# A helical minibinder on the loops of a But2 domain

The surface this binder covers is made of three loop segments: one acidic and polar, one largely hydrophobic, and one carrying an aspartate beside a cysteine and a proline. They belong to a Ubiquitin 3 binding protein But2 C-terminal domain-containing protein from Polyporales. All structures here are models, so every effect on binding is a prediction, not a measurement.

Target sequence: MQLKFGYLFPLVSVVSALVGHAASVPTKRQYVVPSHGSIVAPSGNASIVPGAIFDFDFDSINYCESGYEPITVWLLEQEPTDADVTSDGVFPNGTYLYNFGEWLIPNFGLPAEQTPPPPPSTLTMPDFSTAAFGGLIFSNATLYLAVIETYMDCPGYVAKEYGLSSTPIIYNPIPSA

Starting binder, 74 residues: QRQGPTPEEKEMTKELVKMLLESPQNPEVRERLKKKIAALAEAAAGGKEFSFKFLNFIRYLEKEVAKQEEAAAQ

Predicted complex (target, then binder):
């Protein structure tokens, strides 16, 4: 029962190449499709103070017409590309600064789920200068807030696909003199 | 851009969601829901104009009822 050890993720890269490719065309297929939602807030290049609460508003396109659509929210140093997202719909360890969490968008007027709940209307920006977040010093730095949508239950029962949205933000802005 | 659901479609959506939430545990509700979905699909095929969002909802319901019927089959 080799699947019990949770080593499935590394072997799933090899095994998923075999299984996932049964449903796809090229061996190096991008799992991210061009269709994705929009980050309505924060606006592009919004200034966000470390530790501050900021508005979050994501407008999903509901690509597969699902009753519930999972999203994950991330912060990166560099603008992410579709190739940065793995077949599991994540950014690999060491490629992102922070993972804000995972939420479930209800569609069609369906009742909200609780595990996970719907996306919050605000998020809290980490203060990376604290020991808890690595003691990193950023000053007036452009970082990227990213949302990954998980597309499942598409007609034709194809493998999972993802949407990637990102927007720049200005972390730890320098106040005018 | 397609407009959102009409007031009538919003009311039907509420009713159909109630039935959908009951249908996994109640085969009689599931059968009524299936018949309503079929009637809506036939109306759309016959030319009745539904909003884009309501058509997407009907397609979602078809997928969900099919899953429930598969699970109920032994």
């Amino acid at each position: 029962m080799q699947l019990k050890f949770g080593y499935l993720f590394p072997l799933v890269s090899v095994v998923s190449a075999l299984v996932g490719h049964a449903a796809s065309v090229p061996t190096k297929r991008q799992y991210v499709v061009p269709s994705h939602g929009s980050i309505v807030a924060p606006s592009g290049n919004a200034s966000i103070v470390p530790g501050a609460i900021f508005d979050f508003d994501f407008d999903s396109i509901n690509y597969c017409e699902s009753g519930y659509e999972p999203i994950t929210v991330w912060l990166l140093e560099q603008e992410p590309t579709d190739a940065d997202v793995t077949s599991d719909g994540v950014f690999p360890n060491g490629t992102y600064l922070y993972n804000f969490g995972e939420w479930l968008i209800p569609n069609f007027g369906l009742p909200a789920e609780q595990t996970p709940p719907p996306p919050p209307s605000t998020l809290t920006m980490p203060d990376f200068s604290t020991a808890a977040f690595g003691g990193l010093i950023f000053s007036n730095a452009t970082l990227y807030l990213a949302v990954i949508e998980t597309y499942m239950d598409c007609p034709g029962y194809v493998a999972k696909e993802y949407g990637l949205s990102s927007t720049p933000i200005i972390y730890n802005p320098i106040p005018s003199a | 851009q397609r407009q959102g659901p009409t007031p009538e479609e919003k009311e039907m959506t509420k009713e159909l969601v109630k039935m959908l939430l009951e249908s996994p545990q109640n085969p009689e509700v599931r059968e009524r829901l299936k018949k309503k979905i079929a009637a809506l699909a036939e109306a759309a095929a016959g030319g009745k104009e539904f909003s884009f969002k309501f058509l997407n909802f009907i397609r979602y319901l078809e997928k969900e009822v099919a899953k429930q019927e598969e699970a109920a089959a032994q």

At the start, the binder's helix 1 sets Val17 against target Leu110 and Leu21 against target Pro111. Helix 3 supplies the rest, including Tyr60, which lies across target Ser66, Gly67, Phe108 and Leu110. Each trial modifies the incumbent, the best design so far, and is compared with it. Substitutions always refer to the binder.

## Helix 3 and target Glu65

Trial 1 makes N56S, where the asparagine rests against target Glu65 and Phe108. Computed binding goes up sharply, and this design becomes the incumbent. The binder settles into a different position, with Ser56 touching both residues and hydrogen-bonding to Glu65. A short side chain probably lets the hydroxyl meet the carboxylate without crowding its neighbours.

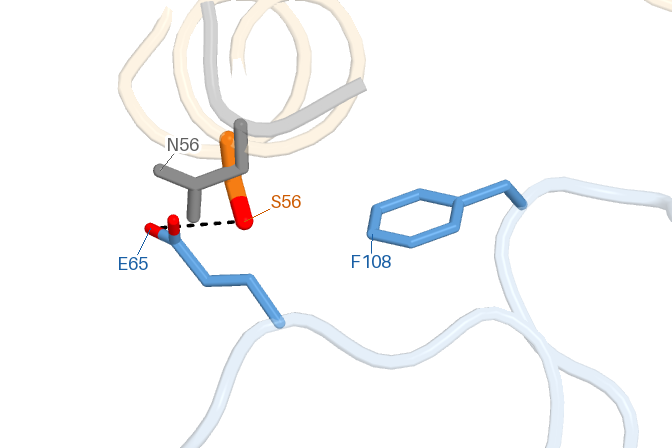
N56S beside target Glu65 and Phe108, with the old side chain gray, the new one orange and target residues blue. Each close-up shows one of several predicted models, with close polar atoms joined by dashes; only those that persist from model to model count as bonds in the text.

Trial 2, R59K, replaces an arginine that lies along target Glu65 and forms a salt bridge with it. The predicted effect is strongly negative. Lys59 still touches Glu65, but the bridge is gone. Lysine's single amino group may be harder to position here than arginine's broad guanidinium.

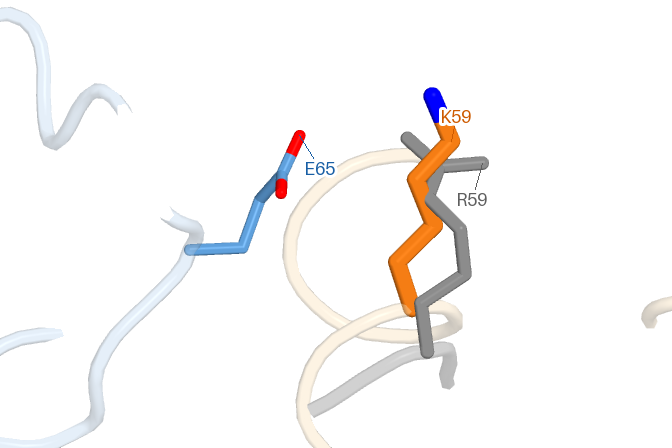
R59K next to target Glu65.

Trial 3 combines F57L, R59Q and K63L. Phe57 contacts target Phe108, Arg59 pairs with Glu65, and Lys63 hydrogen-bonds to the backbone of target Cys64, Glu65 and Asp153. The variant comes out far behind in the prediction. It has no reliable modelled placement, so its contacts cannot be read. Losing an aromatic ring and both positive charges together may be too much.

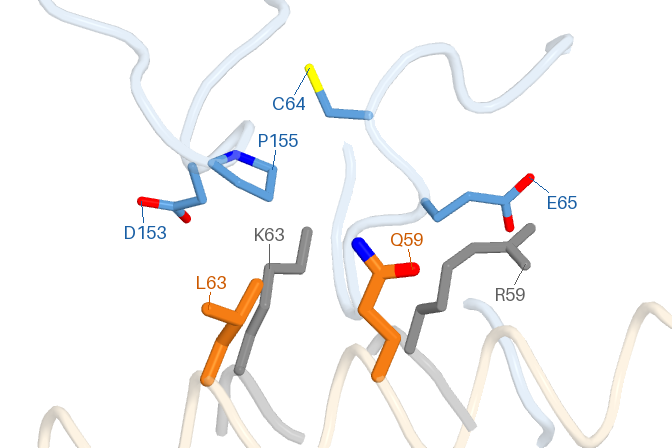
K63L and R59Q with target Cys64, Glu65, Asp153 and Pro155.

In trial 4, K53W replaces a lysine that only grazes target Phe108, while R59K again changes the partner of Glu65. The pair is expected to reduce affinity greatly. Trp53 does lie against Phe108, but Lys59 makes no salt bridge and Ser56 loses its hydrogen bond to Glu65. The aromatic contact apparently cannot make up for those losses.

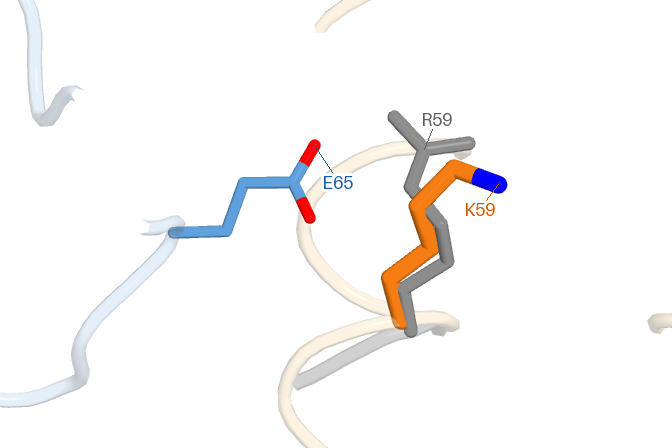
The R59K substitution of trial 4, with target Glu65.

## Helix 3 from Phe108 to Asp153

Trial 5 takes K53W and R59K, at the same Phe108 and Glu65 contacts, and adds K63Y, replacing the lysine that bonds to the target backbone. This design comes out ahead in the prediction, and all three substitutions are carried forward. Tyr63 hydrogen-bonds to target Asp153 and lies over Asp153, Cys154 and Pro155. Trp53 meets Phe108, Lys59 now bridges to Glu65 and touches Pro155, and binder Lys67 leans on Asp153.

Only K63Y separates this design from trial 4, so the tyrosine makes the difference in this background. It may steady the helix where lysine can reach Glu65, a reminder that a substitution's effect depends on its neighbours.

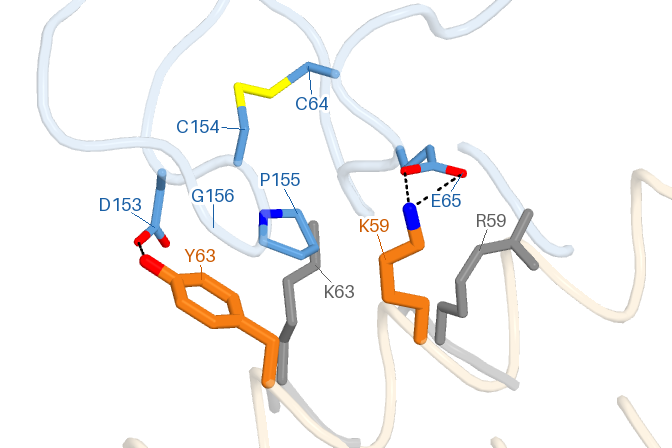
K63Y and R59K among target Cys64, Glu65 and Asp153 through Gly156.

Trial 6 tests W53M, exchanging the tryptophan that rests on target Phe108. Computed binding drops steeply. Met53 just brushes the ring, and Lys67 no longer lies snugly against Asp153. Hydrophobicity alone seems insufficient here, as a flexible methionine lacks the indole's broad face.

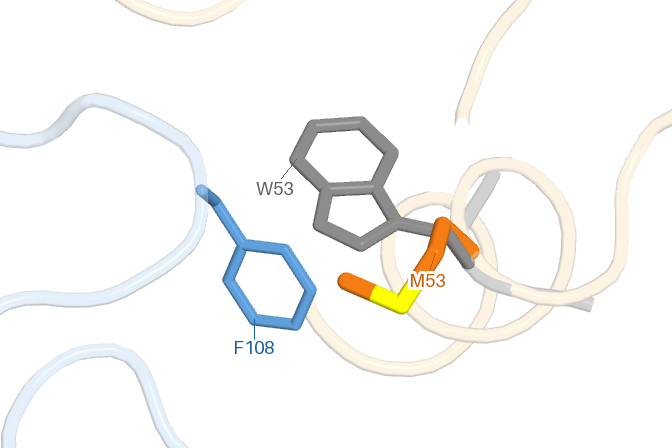
W53M alongside target Phe108.

## Helix 1 and the Phe108 backbone

Trial 7 pairs E11Q and T13N. Glu11 has no lasting contact with the target, and Thr13 only skims target Phe108. The predicted effect is positive, making this the incumbent. Asn13 hydrogen-bonds to the backbone of Phe108, while Gln11 stays clear of the target. Lys67 loses its close packing with Asp153, though a salt bridge joins them in this design. Loops often leave backbone groups free for an amide to bind, so Asn13 is the likelier cause, but neither substitution is tested alone.

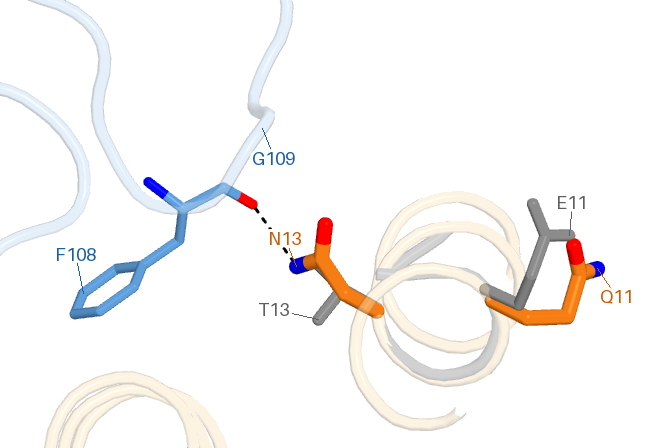
T13N and E11Q, with target Phe108 and Gly109.

## Side chains around Glu65 and Asp153

Trial 8 brings together S56E, K59I and K67R. Ser56 hydrogen-bonds to target Glu65, Lys59 bridges to Glu65 and touches Pro155, and Lys67 bridges to Asp153. A large loss of affinity is predicted. The binder moves, Glu56 puts a negative charge beside Glu65, and both salt bridges vanish. Ile59 and Arg67 scarcely reach Pro155 and Asp153, respectively, and Tyr63 leaves Cys154. Repulsion and lost charge pairing plausibly share the blame.

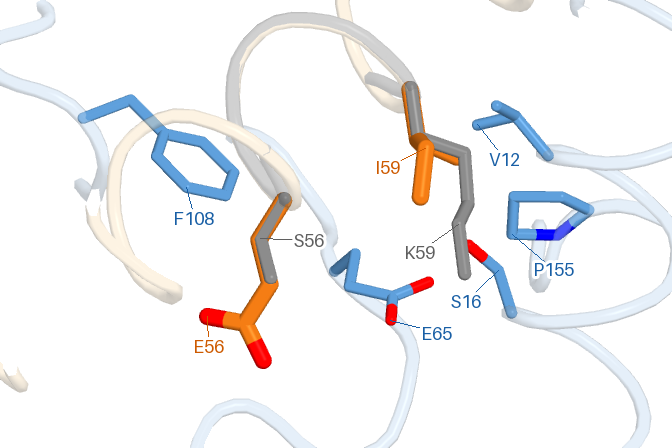
S56E and K59I with target Glu65, Phe108 and Pro155, the old binder overlaid on the new pose.

Trial 9, E64R, reverses the charge of a binder glutamate that sits near the similarly charged target Asp153. The variant comes out behind in the prediction. Arg64 finds no stable partner on the target. Removing a repulsion might be expected to help, and the contacts do not explain why it does not.

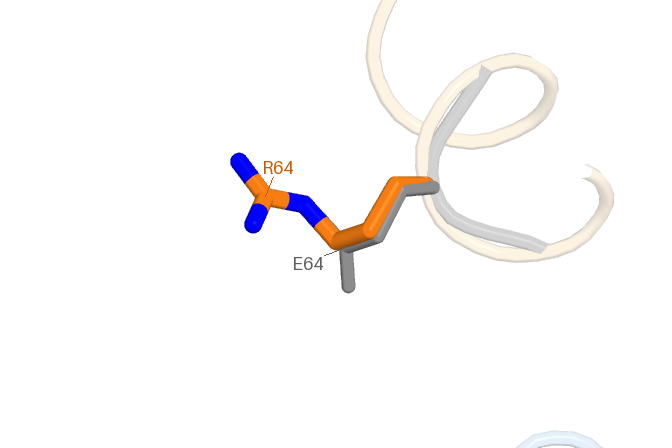
E64R, with the old binder overlaid on the new pose and no target residue near enough to draw.

## Both helices and the hydrophobic loop

Trial 10 makes L21H, F57Y and K59V, where Leu21 meets target Pro111, Phe57 meets Phe108, and Lys59 engages Glu65 and Pro155. The predicted effect is severely negative, and the binder cannot be placed with confidence. Two nonpolar contacts become more polar while a charge disappears, and any of these could be responsible.

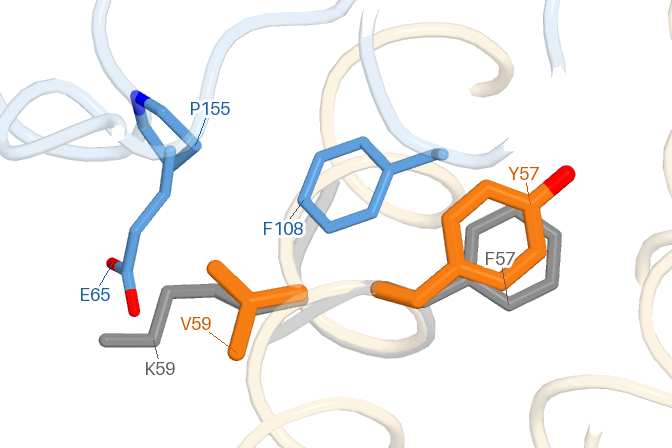
K59V and F57Y superposed on the earlier design's pose, with target Glu65, Phe108 and Pro155.

In trial 11, L20Y enlarges a leucine at the fringe of target Leu110, and K67E reverses the charge paired with Asp153. Computed binding goes down. Tyr20 gains contact with Leu110, but Glu67 disengages, Tyr63 loses its packing against Asp153 and Cys154, and Lys59 fits less closely against Glu65. The losses along helix 3 seem to outweigh the gain on helix 1.

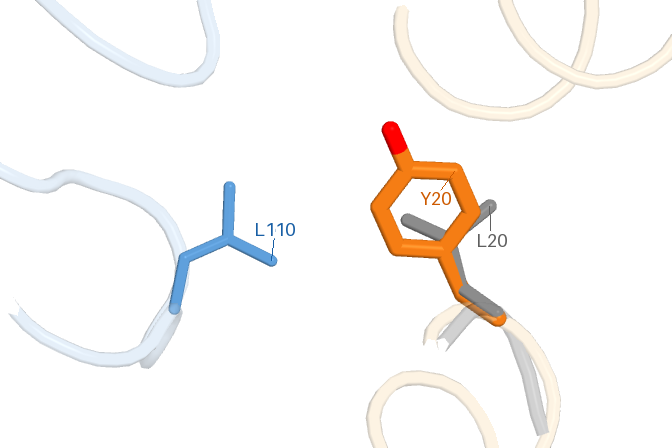
L20Y near target Leu110, the old binder overlaid on the new pose.

Trial 12, S56M, replaces the serine that touches target Phe108 and hydrogen-bonds to Glu65. It is expected to reduce affinity. Met56 contacts both residues but, like the original asparagine, makes no hydrogen bond to Glu65, which suggests that this bond is serine's advantage.

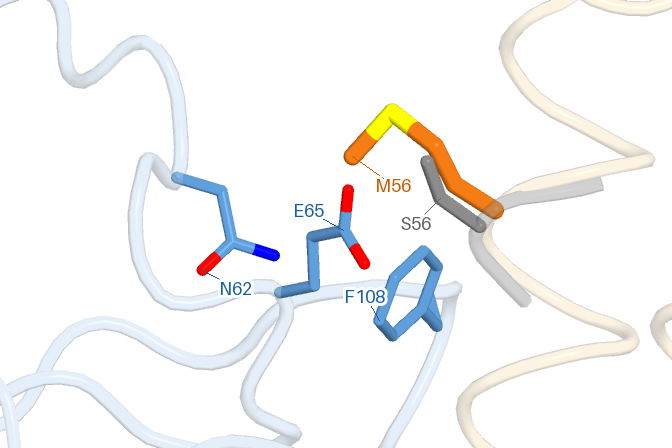
S56M with target Asn62, Glu65 and Phe108.

## Leu110, Pro111 and the Asp153 loop

Trial 13 introduces L21F, Y63F and K67R. Leu21 rests on target Pro111, Tyr63 hydrogen-bonds to Asp153 and covers its loop, and Lys67 pairs with Asp153. The design falls far behind in the prediction. Phe21 keeps the Pro111 contact and Arg67 keeps the salt bridge, but Phe63 touches only Pro155, which Lys59 now leaves. The missing tyrosine hydroxyl is the leading suspect, though it is not isolated.

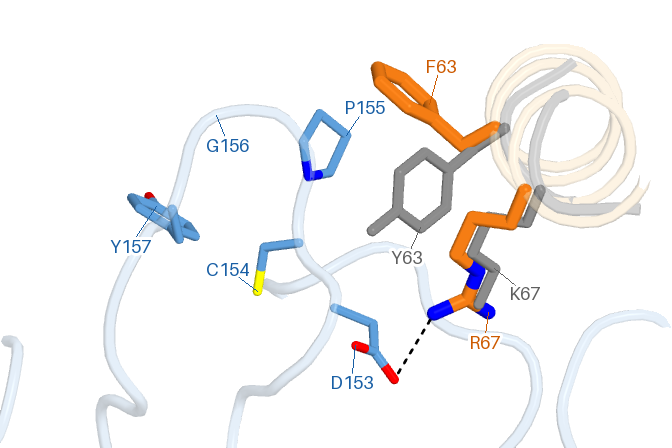
Y63F and K67R beside target Asp153 through Tyr157.

Trial 14 is L20P, at the leucine that lightly touches target Leu110. Computed binding goes down a long way. Pro20 makes no persistent contact, Leu21 picks up Leu110, and Lys59 loses Pro155. Proline cannot donate a helical backbone hydrogen bond, so it probably distorts helix 1.

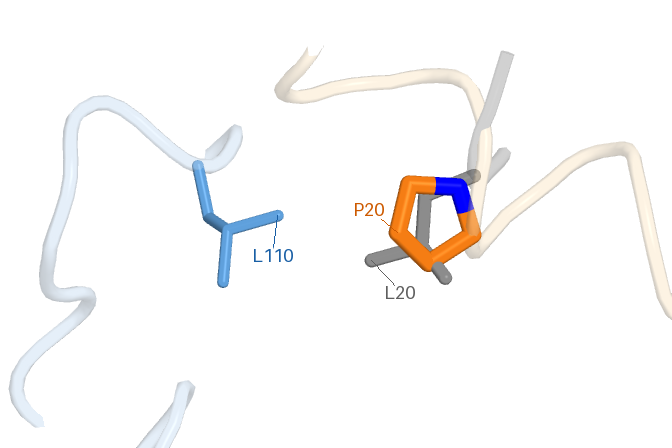
L20P near target Leu110.

Trial 15 combines Q3E, N13V and Y63K. Gln3 lies in a binder loop with no regular target contact, Asn13 bonds to the backbone of target Phe108, and Tyr63 holds the Asp153 loop. Together they are expected to reduce affinity markedly. Glu3 remains uninvolved, Val13 merely grazes Phe108, and Lys63 returns to the backbone of Cys64, Glu65 and Asp153. Ser56 loses its hydrogen bond and Lys59 its Pro155 contact. This echoes trial 4, which also has lysines at 59 and 63, although N13V may contribute.

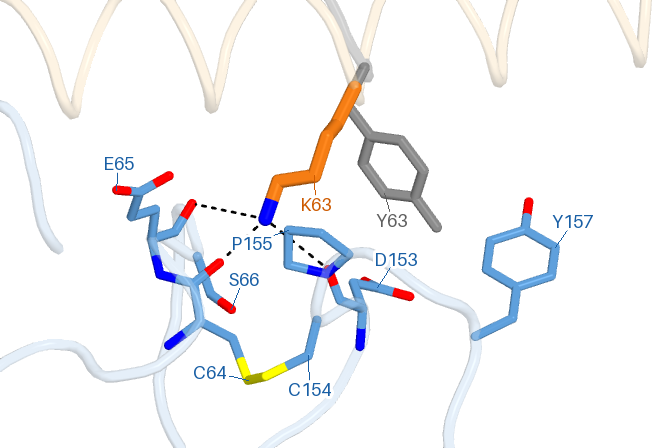
Y63K with target Cys64 through Ser66, Asp153 through Pro155, and Tyr157.

## The whole interface

The best design overall comes from trial 7 and carries E11Q, T13N, K53W, N56S, R59K and K63Y. It comes out far ahead of the starting binder in the prediction, with a confidently modelled interface.

Final binder: QRQGPTPEEKQMNKELVKMLLESPQNPEVRERLKKKIAALAEAAAGGKEFSFWFLSFIKYLEYEVAKQEEAAAQ

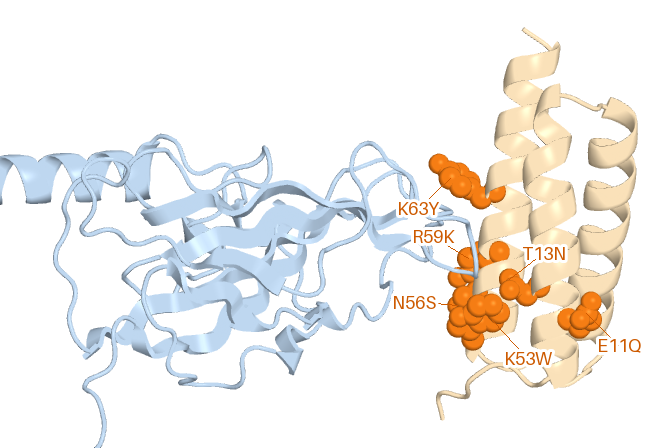
The final complex, with the target pale blue, the binder pale orange and side chains that differ from the start as orange spheres.

Around target Phe108, Leu110 and Pro111, the predictions favor aromatic and nonpolar side chains: binder Trp53, Phe57, Tyr60, Val17 and Leu21, with Asn13 bonding to the loop's backbone. Of these, only Trp53 is tested alone, and Val17 and Tyr60 are never varied.

At target Glu65, they favor a small hydrogen-bond donor at binder position 56 and a positive charge at 59, where lysine does well only alongside Tyr63. At target Asp153, they favor the ring and hydroxyl of Tyr63, with Lys67 supplying an opposite charge.

The predictions argue against methionine at 53 or 56, proline at 20 and arginine at 64. Less directly, they also count against acidic side chains at 56 or 67 and uncharged ones at 59.